# Reading a minibinder interface on ClpS, side chain by side chain

A methionine lies at the heart of this helical site on ClpS, the bacterial ATP-dependent Clp protease adapter protein. Its flexible side chain belongs to a nonpolar patch bordered by an arginine at one end and histidines at the other.

Target sequence: MSDKNHQNDEQRGVAVKERTKTKRPKLYKVLLHNDDFTTMEFVIEILTRFFNKERTDAMRVMLLVHHTGAGVAGVYTHEIAETKVAIVTEYAEKHEHPLKVSMEAD

Starting minibinder, 91 residues: SIRQQRIDAIREATASAPLLEDYWDRHIPIPRRVVLFIIRNLQEGVGPALPDPDAFDRLYARAEAEPSPRTALRMLIDELREQAGILRGLL

Predicted complex (target, then binder):
Amino acid sequence: MSDKNHQNDEQRGVAVKERTKTKRPKLYKVLLHNDDFTTMEFVIEILTRFFNKERTDAMRVMLLVHHTGAGVAGVYTHEIAETKVAIVTEYAEKHEHPLKVSMEAD
Amino acid sequence: SIRQQRIDAIREATASAPLLEDYWDRHIPIPRRVVLFIIRNLQEGVGPALPDPDAFDRLYARAEAEPSPRTALRMLIDELREQAGILRGLL
């Protein structure tokens, strides 16, 4: 099932802001963790719906979760990663899956 | 082009082959239902774009009849190797 287009529109500024003085933002992995009860179909749904993965790539990540105990669903800045963890955790709880979602520094 | 679409489909289909080979080489258990799920997803995801668009449907039928999870995994790996051979002929 395909995801929506991202609209990446930041062209509208006419004023040039002072160049940021910080280094590249620190990035965080969002991890899905293996358990005995969450279905493979649900993991695929999570990856396609919340992490914009194509189905075959979502399948590969699901296999990594099963094979190694955890798999990287995506890499984001801290605020985005926190949002992904929170939204996916709530979605899994609502649908009665014990899927554990976490984040860690990339 | 149709040729490039077929190349892309085969590359996508075979992307998990190294991981599945590791399951085989290290004798990591994989349930039969997981092998069947993988085959189903490959057919649904990229099957129609392959040079042989029903390859994974036929594989599914054979693997469904196979009671051994390890033998079913071997069947899947062998099909992915065959697809890689087809890719070499397209390049």

That methionine is target M59. In the starting design, binder helix 2 covers it along with target M40, I44, M62 and L63, and reaches target R55. Binder helix 1 runs from target T56 to H67, where the loop between the two binder helices also makes contact.

Nothing here was measured at the bench; the structures and the effects on binding are all computational predictions. Each variant places one binder mutation in the best design so far and is compared with that design.

## 1. S16A

S16, on binder helix 1, only grazes target M59, R60 and L63. Replacing it with alanine is predicted to strengthen binding greatly, and S16A is carried forward.

A16 lightly touches target T56 and M59, and the binder settles into a shifted position. Binder E12 now lies against target R55 and forms a salt bridge with it, trading its packing on target T56 for a backbone hydrogen bond. Binder L19 leaves target L64, and binder D22 loses its hydrogen bond to target H67. Alanine favors a helix and has no hydroxyl to desolvate, which may help helix 1 sit beside the nonpolar patch.

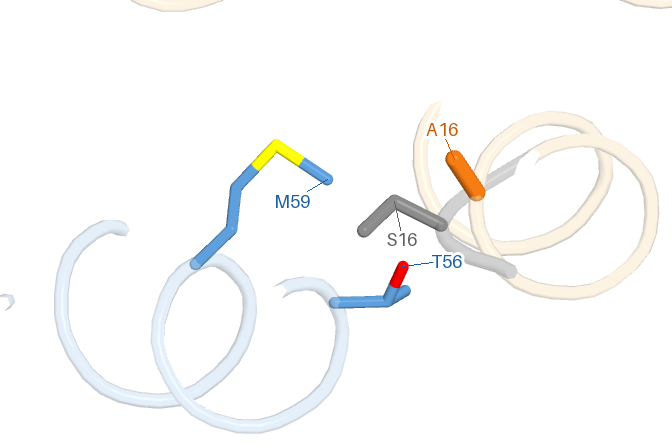
S16A beside target T56 and M59, with the old binder laid onto the new pose, the old side chain gray, the new one orange and target residues blue. Only one of the repeated predictions is pictured each time, with dashes for its possible hydrogen bonds; the text counts only contacts that most of the models share.

## 2. Y23W

Further along helix 1, binder Y23 rests against target L63 and H67. Tryptophan here is computed to be strongly unfavorable, and the binder can no longer be placed with confidence. The larger ring system may not fit the space tyrosine occupies, although there is no reliable structure to confirm that.

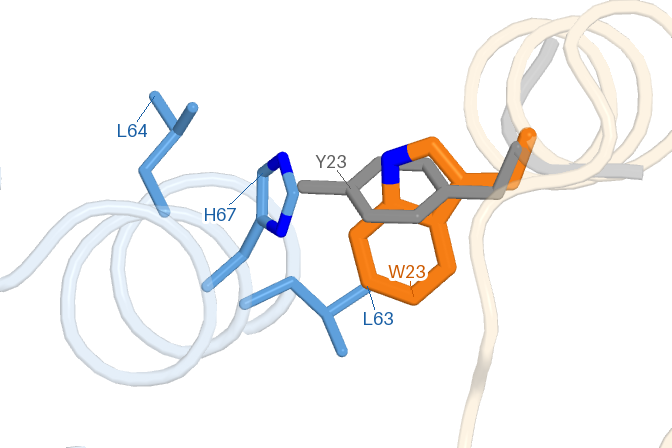
Y23W laid onto the earlier design's pose, with target L63, L64 and H67.

## 3. Y23T

This variant replaces the same tyrosine, the partner of target L63 and H67, with threonine. Predicted binding is sharply reduced, again without a dependable arrangement of the complex. A short, beta-branched side chain probably cannot reach the surface the ring covered. Together with the tryptophan result, this suggests that tyrosine's particular size and shape matter.

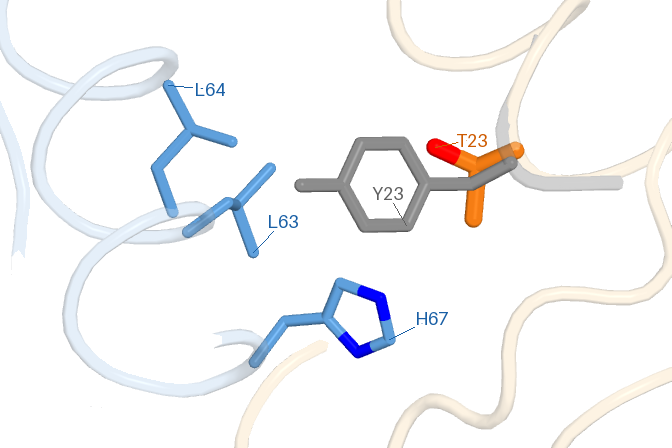
Y23T superimposed on the earlier design's pose, near target L63, L64 and H67.

## 4. R33D

Binder R33, on helix 2, brushes target M40 and H66, and aspartate reverses its charge. Predicted binding is essentially unchanged, so arginine stays. D33 keeps a glancing contact with target M40, while binder L19 and I30 pick up packing against target L63. The position seems too peripheral for its charge to count for much.

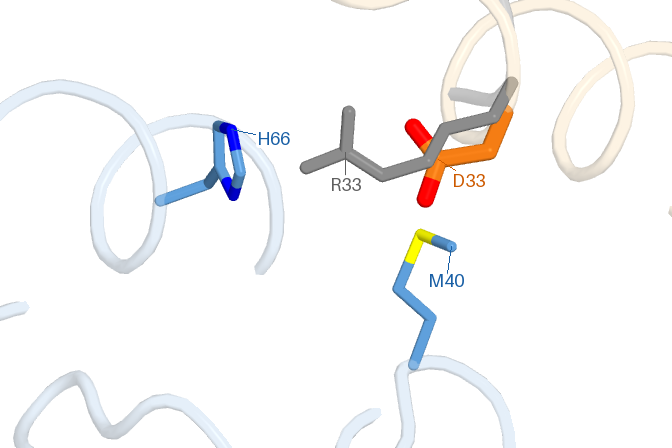
R33D with target M40 and H66.

## 5. I38E

Glutamate replaces binder I38, a helix 2 residue that sits on target M59 and L63. The mutation is predicted to weaken binding severely, and no trustworthy binding geometry emerges. The likely cost is stripping water from a carboxylate to press it against methionine and leucine, neither of which can compensate for the charge.

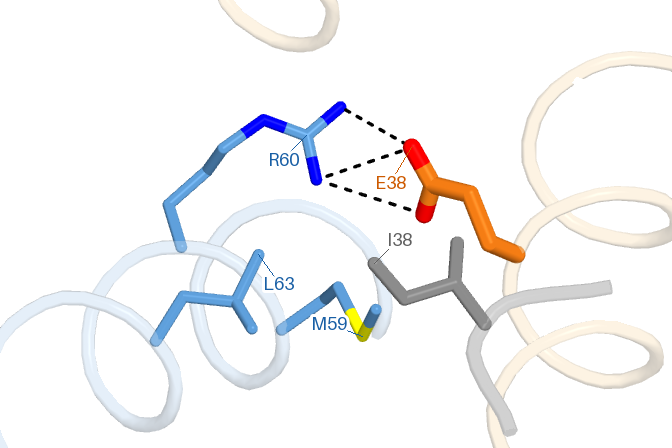
I38E with target M59, R60 and L63.

## 6. R33H

Histidine now takes the place of binder R33, at the fringe of target M40 and H66. The mutation is computed to be roughly neutral and is not kept. H33 skims the same residues, and binder I30 gains contact with target L63. As with aspartate, little appears to depend on the arginine's length or charge.

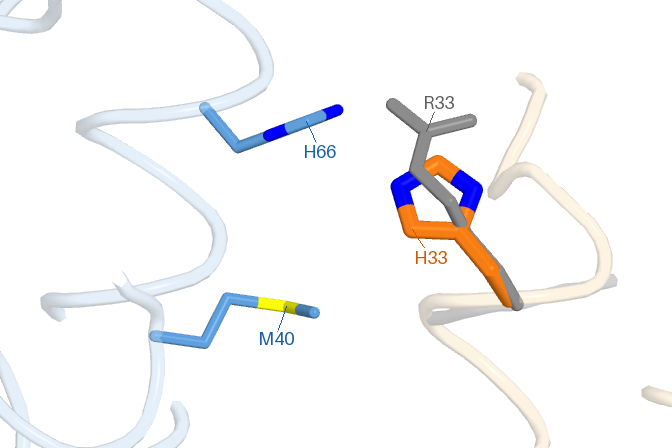
R33H beside target M40 and H66.

## 7. P31A

Binder P31 lies in the loop leading into helix 2, against target H66. With alanine here, predicted binding is greatly reduced, and the binder's placement becomes uncertain. Proline both offers a ring for histidine to lean on and restricts the backbone. Losing either property could matter, and this variant cannot separate them.

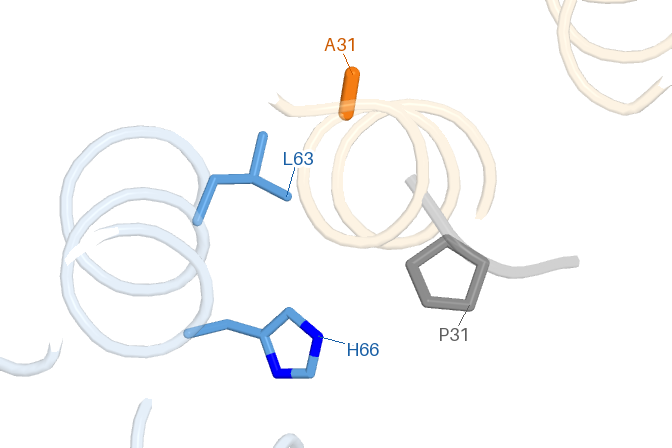
P31A laid onto the earlier design's pose, with target L63 and H66.

## 8. E12P

On helix 1, binder E12 lies along target R55, pairs with its charge, and makes a backbone hydrogen bond to target T56. Substituting proline is computed to be highly unfavorable.

P12 contacts target T56 and D57 in a shifted complex. Binder A16, L19 and L20 gain packing on target R60, L64 and L63, respectively, while binder A15, L19 and I28 lose it on target T56, R60 and H67. Proline removes the salt bridge and may distort the helix, losses the new contacts apparently cannot repay.

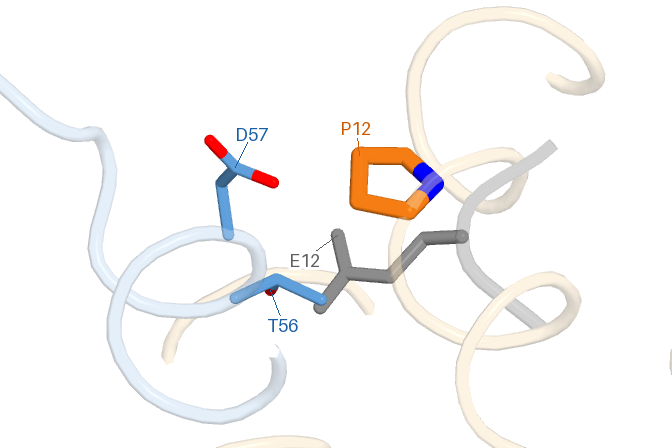
E12P near target T56 and D57, with the old binder laid onto the new pose.

## 9. F37I

Binder F37 spreads from helix 2 across target M40, E41, I44 and M62. Isoleucine in its place is predicted to weaken binding markedly, and the complex has no well-defined arrangement. Both residues are hydrophobic, so the difference probably lies in shape: a compact, branched side chain is unlikely to span the surface covered by a phenyl ring.

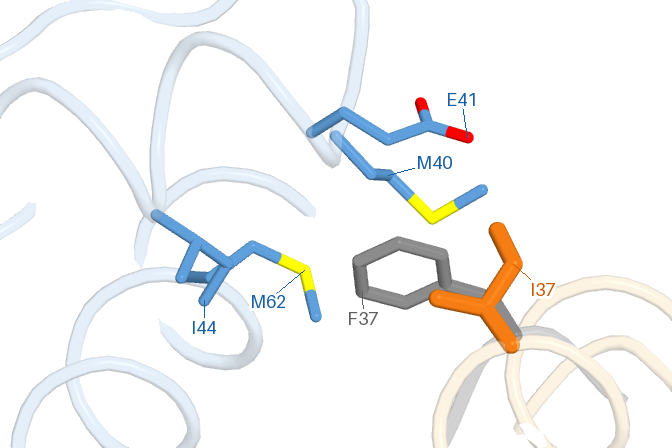
F37I overlaid on the earlier design's pose, with target M40, E41, I44 and M62.

## 10. V34W

One helical turn earlier, binder V34 nestles against target M40 and H66. When it becomes tryptophan, predicted binding is much reduced.

W34 reaches target M62 and L63 as well as its old partners, but the binder shifts. Binder D22 regains its hydrogen bond to target H67, while binder E12 leaves target R55, packs against target T56 and ends up near the like charge of target E54. The bulky ring seems to win local contact at the expense of alignment elsewhere.

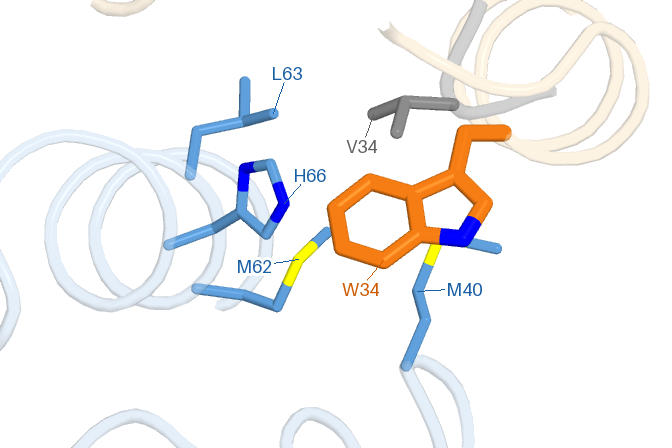
V34W with target M40, M62, L63 and H66.

## 11. A84I

Isoleucine replaces binder A84, which sits on helix 4 and has no consistent contact with ClpS. Predicted binding is about the same, and alanine is retained. I84 does not engage the target either, which probably accounts for the tolerance. Binder L19 and I30 gain packing on target L63, with no evident link to this distant mutation.

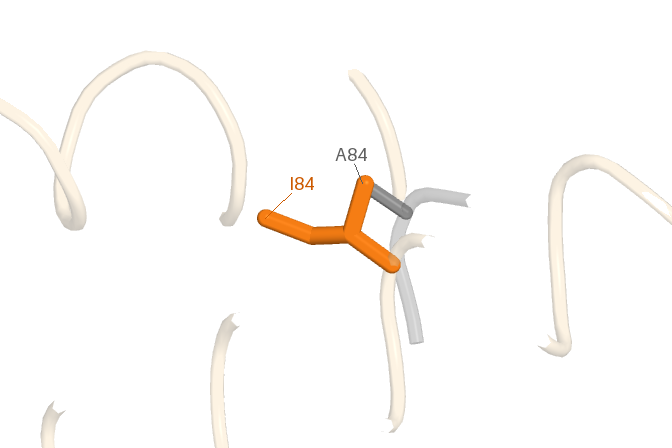
A84I, with no target residue near enough to be drawn.

## 12. A16I

Binder A16, in light contact with target T56 and M59, is enlarged to isoleucine. This is computed to be very unfavorable.

I16 presses on target M59 and L63, and the binder moves. Binder L19 gains target L63 and L64, but binder E12 loses its salt bridge to target R55 and its backbone hydrogen bond to target T56. With alanine ranked above both serine and isoleucine, the position appears to suit a residue that is both small and nonpolar.

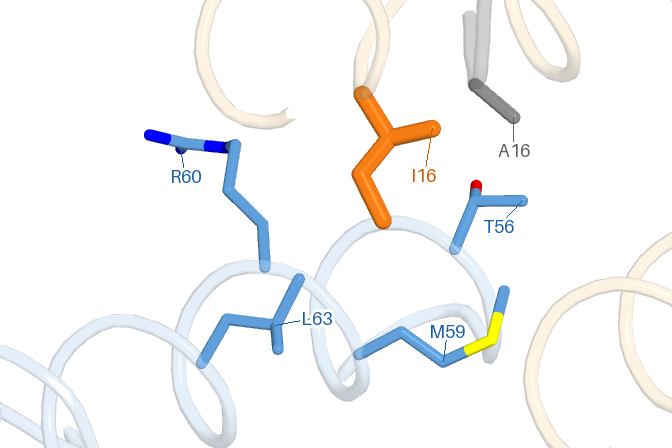
A16I among target T56, M59, R60 and L63.

## 13. A15L

The neighboring binder residue, A15, sits against target T56. Leucine here is predicted to weaken binding substantially.

L15 contacts target R60 instead. Binder L19 and D22 recover their starting contacts with target L64 and H67, while binder E12 gives up target R55 to pack on target T56. This resembles the starting interface, suggesting that the longer side chain undoes the fit that came with S16A.

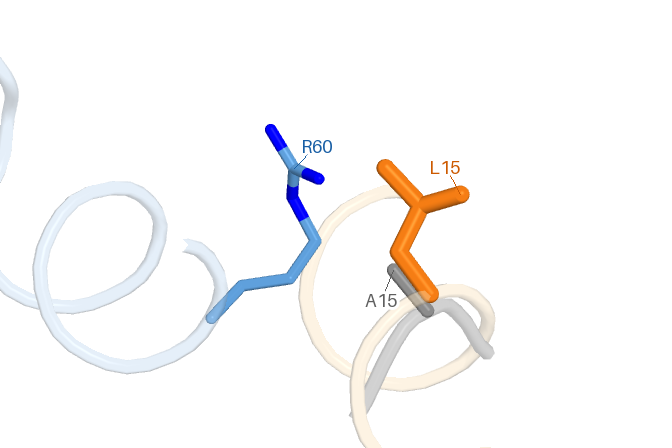
A15L beside target R60, with the old binder laid onto the new pose.

## 14. E44L

Binder E44 makes its own salt bridge to target R55, from helix 2. On mutation to leucine, predicted binding is steeply reduced.

L44 finds no lasting partner on the target. Binder E12 also lets go of target R55 and lies against target T56, while binder L19 gains target L63. The arginine thus loses both acidic partners, which suggests that binder E44 helps hold it where E12 can reach it.

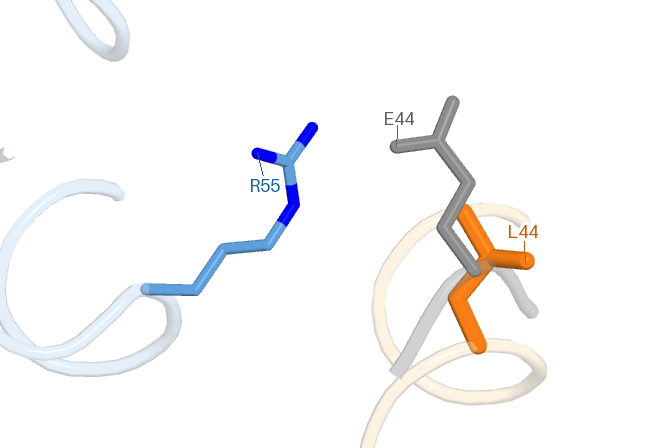
E44L with target R55.

## 15. G45A

Binder G45, on helix 2, is only just in contact with target R55. Adding a methyl group to make alanine is computed to be strongly unfavorable.

A45 grazes target T56, binder L19 gains target L64, and binder E12 again exchanges its salt bridge with target R55 for packing on target T56. Alanine usually stabilizes a helix relative to glycine, so the penalty may be steric, with even a methyl disturbing the arrangement around the arginine.

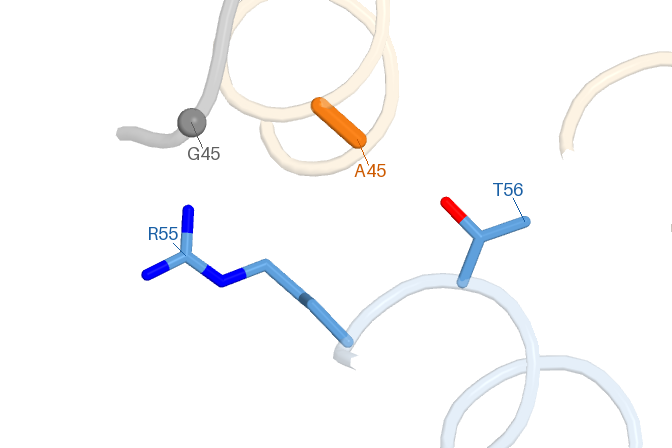
G45A next to target R55 and T56.

## 16. N41Y

Binder N41, also on helix 2, makes marginal contact with target I44 and R55. With tyrosine in its place, predicted binding is greatly improved, and N41Y joins S16A in the best design so far.

Y41 packs against target I44, R55 and M59, and forms hydrogen bonds with R55, including to the arginine's backbone. Binder L20 gains contact with target M59. Binder E12 loses its backbone hydrogen bond to target T56 but keeps its salt bridge. Tyrosine probably fills space that asparagine left open, combining nonpolar contact with hydrogen bonding while leaving the charge pairs intact.

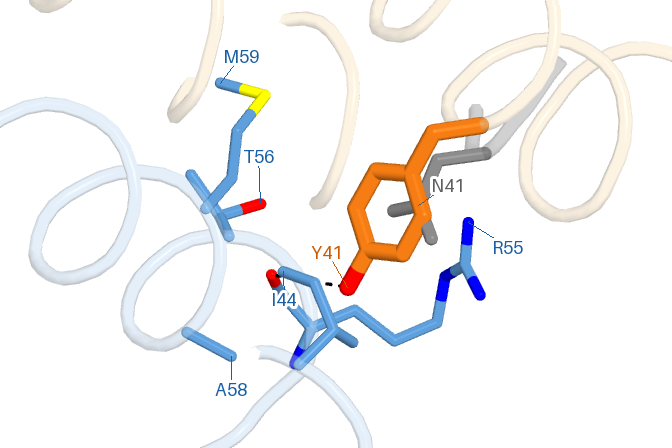
N41Y with target I44, R55, T56, A58 and M59.

## 17. R33K

In this new background, lysine replaces binder R33, preserving the positive charge at the edge of target M40 and H66. Predicted binding is effectively unchanged, and the mutation is not carried forward. K33 makes only slight contact with target M40. This agrees with the aspartate and histidine variants in suggesting that the side chain contributes little.

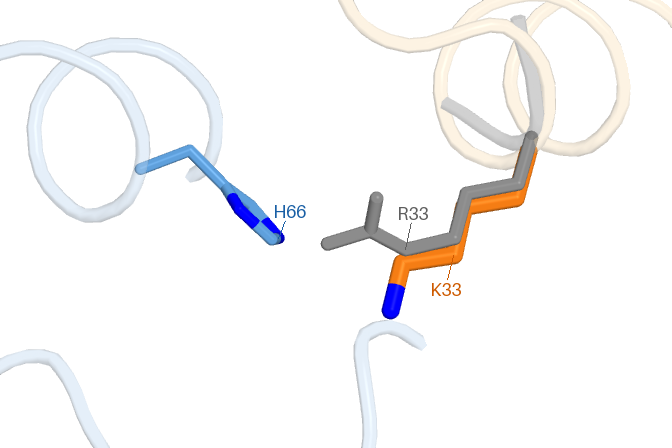
R33K near target H66.

## 18. I38L

Binder I38, which covers target M59 and L63, is exchanged for its isomer leucine. The mutation is computed to be about neutral, so isoleucine remains. L38 covers the same target residues. Set beside the glutamate variant, this implies that nonpolar bulk matters here more than where the side chain branches.

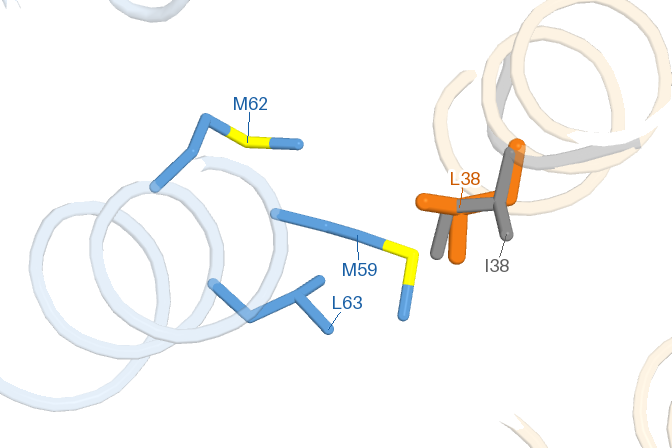
I38L with target M59, M62 and L63.

## What ClpS wants from a binder

The best design overall carries S16A and N41Y. It is predicted to bind far better than the start, with a confidently modelled interface.

Final sequence: SIRQQRIDAIREATAAAPLLEDYWDRHIPIPRRVVLFIIRYLQEGVGPALPDPDAFDRLYARAEAEPSPRTALRMLIDELREQAGILRGLL

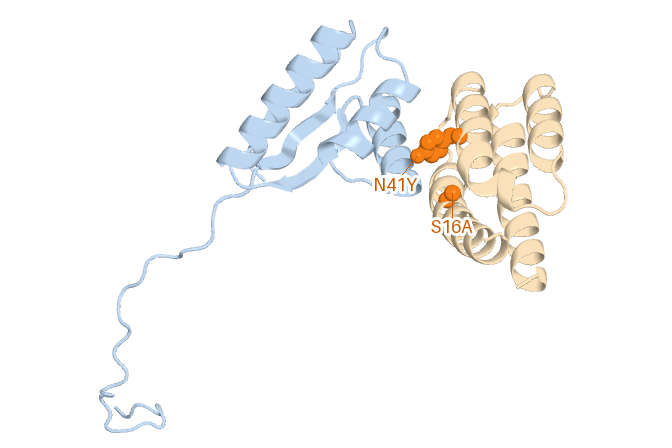
The whole final complex, with ClpS pale blue, the binder pale orange, and the side chains introduced by S16A and N41Y as orange spheres.

The predictions favor a hydrophobic face on binder helix 2 that closely matches the target's shape. That means phenylalanine at position 37 over target M40, I44 and M62, isoleucine or leucine at 38 over target M59 and L63, and a compact valine at 34. Tyrosine at binder position 41 extends this face to target R55.

At the borders of the patch, they favor binder glutamates at 12 and 44 paired with target R55, binder Y23 against target L63 and H67, and binder P31 against target H66. Small residues are preferred near target T56, namely binder A15, A16 and G45. Binder positions 33 and 84 tolerate the substitutions tried.

The predictions argue against putting charge on the nonpolar patch, introducing proline at binder position 12, or trading away the fitted rings at 23, 31 and 37. They also argue against extra bulk at binder positions 15, 16, 34 and 45. Even where a larger side chain there touches more of the target, it comes with loss of the salt bridge between binder E12 and target R55, and with much weaker predicted binding.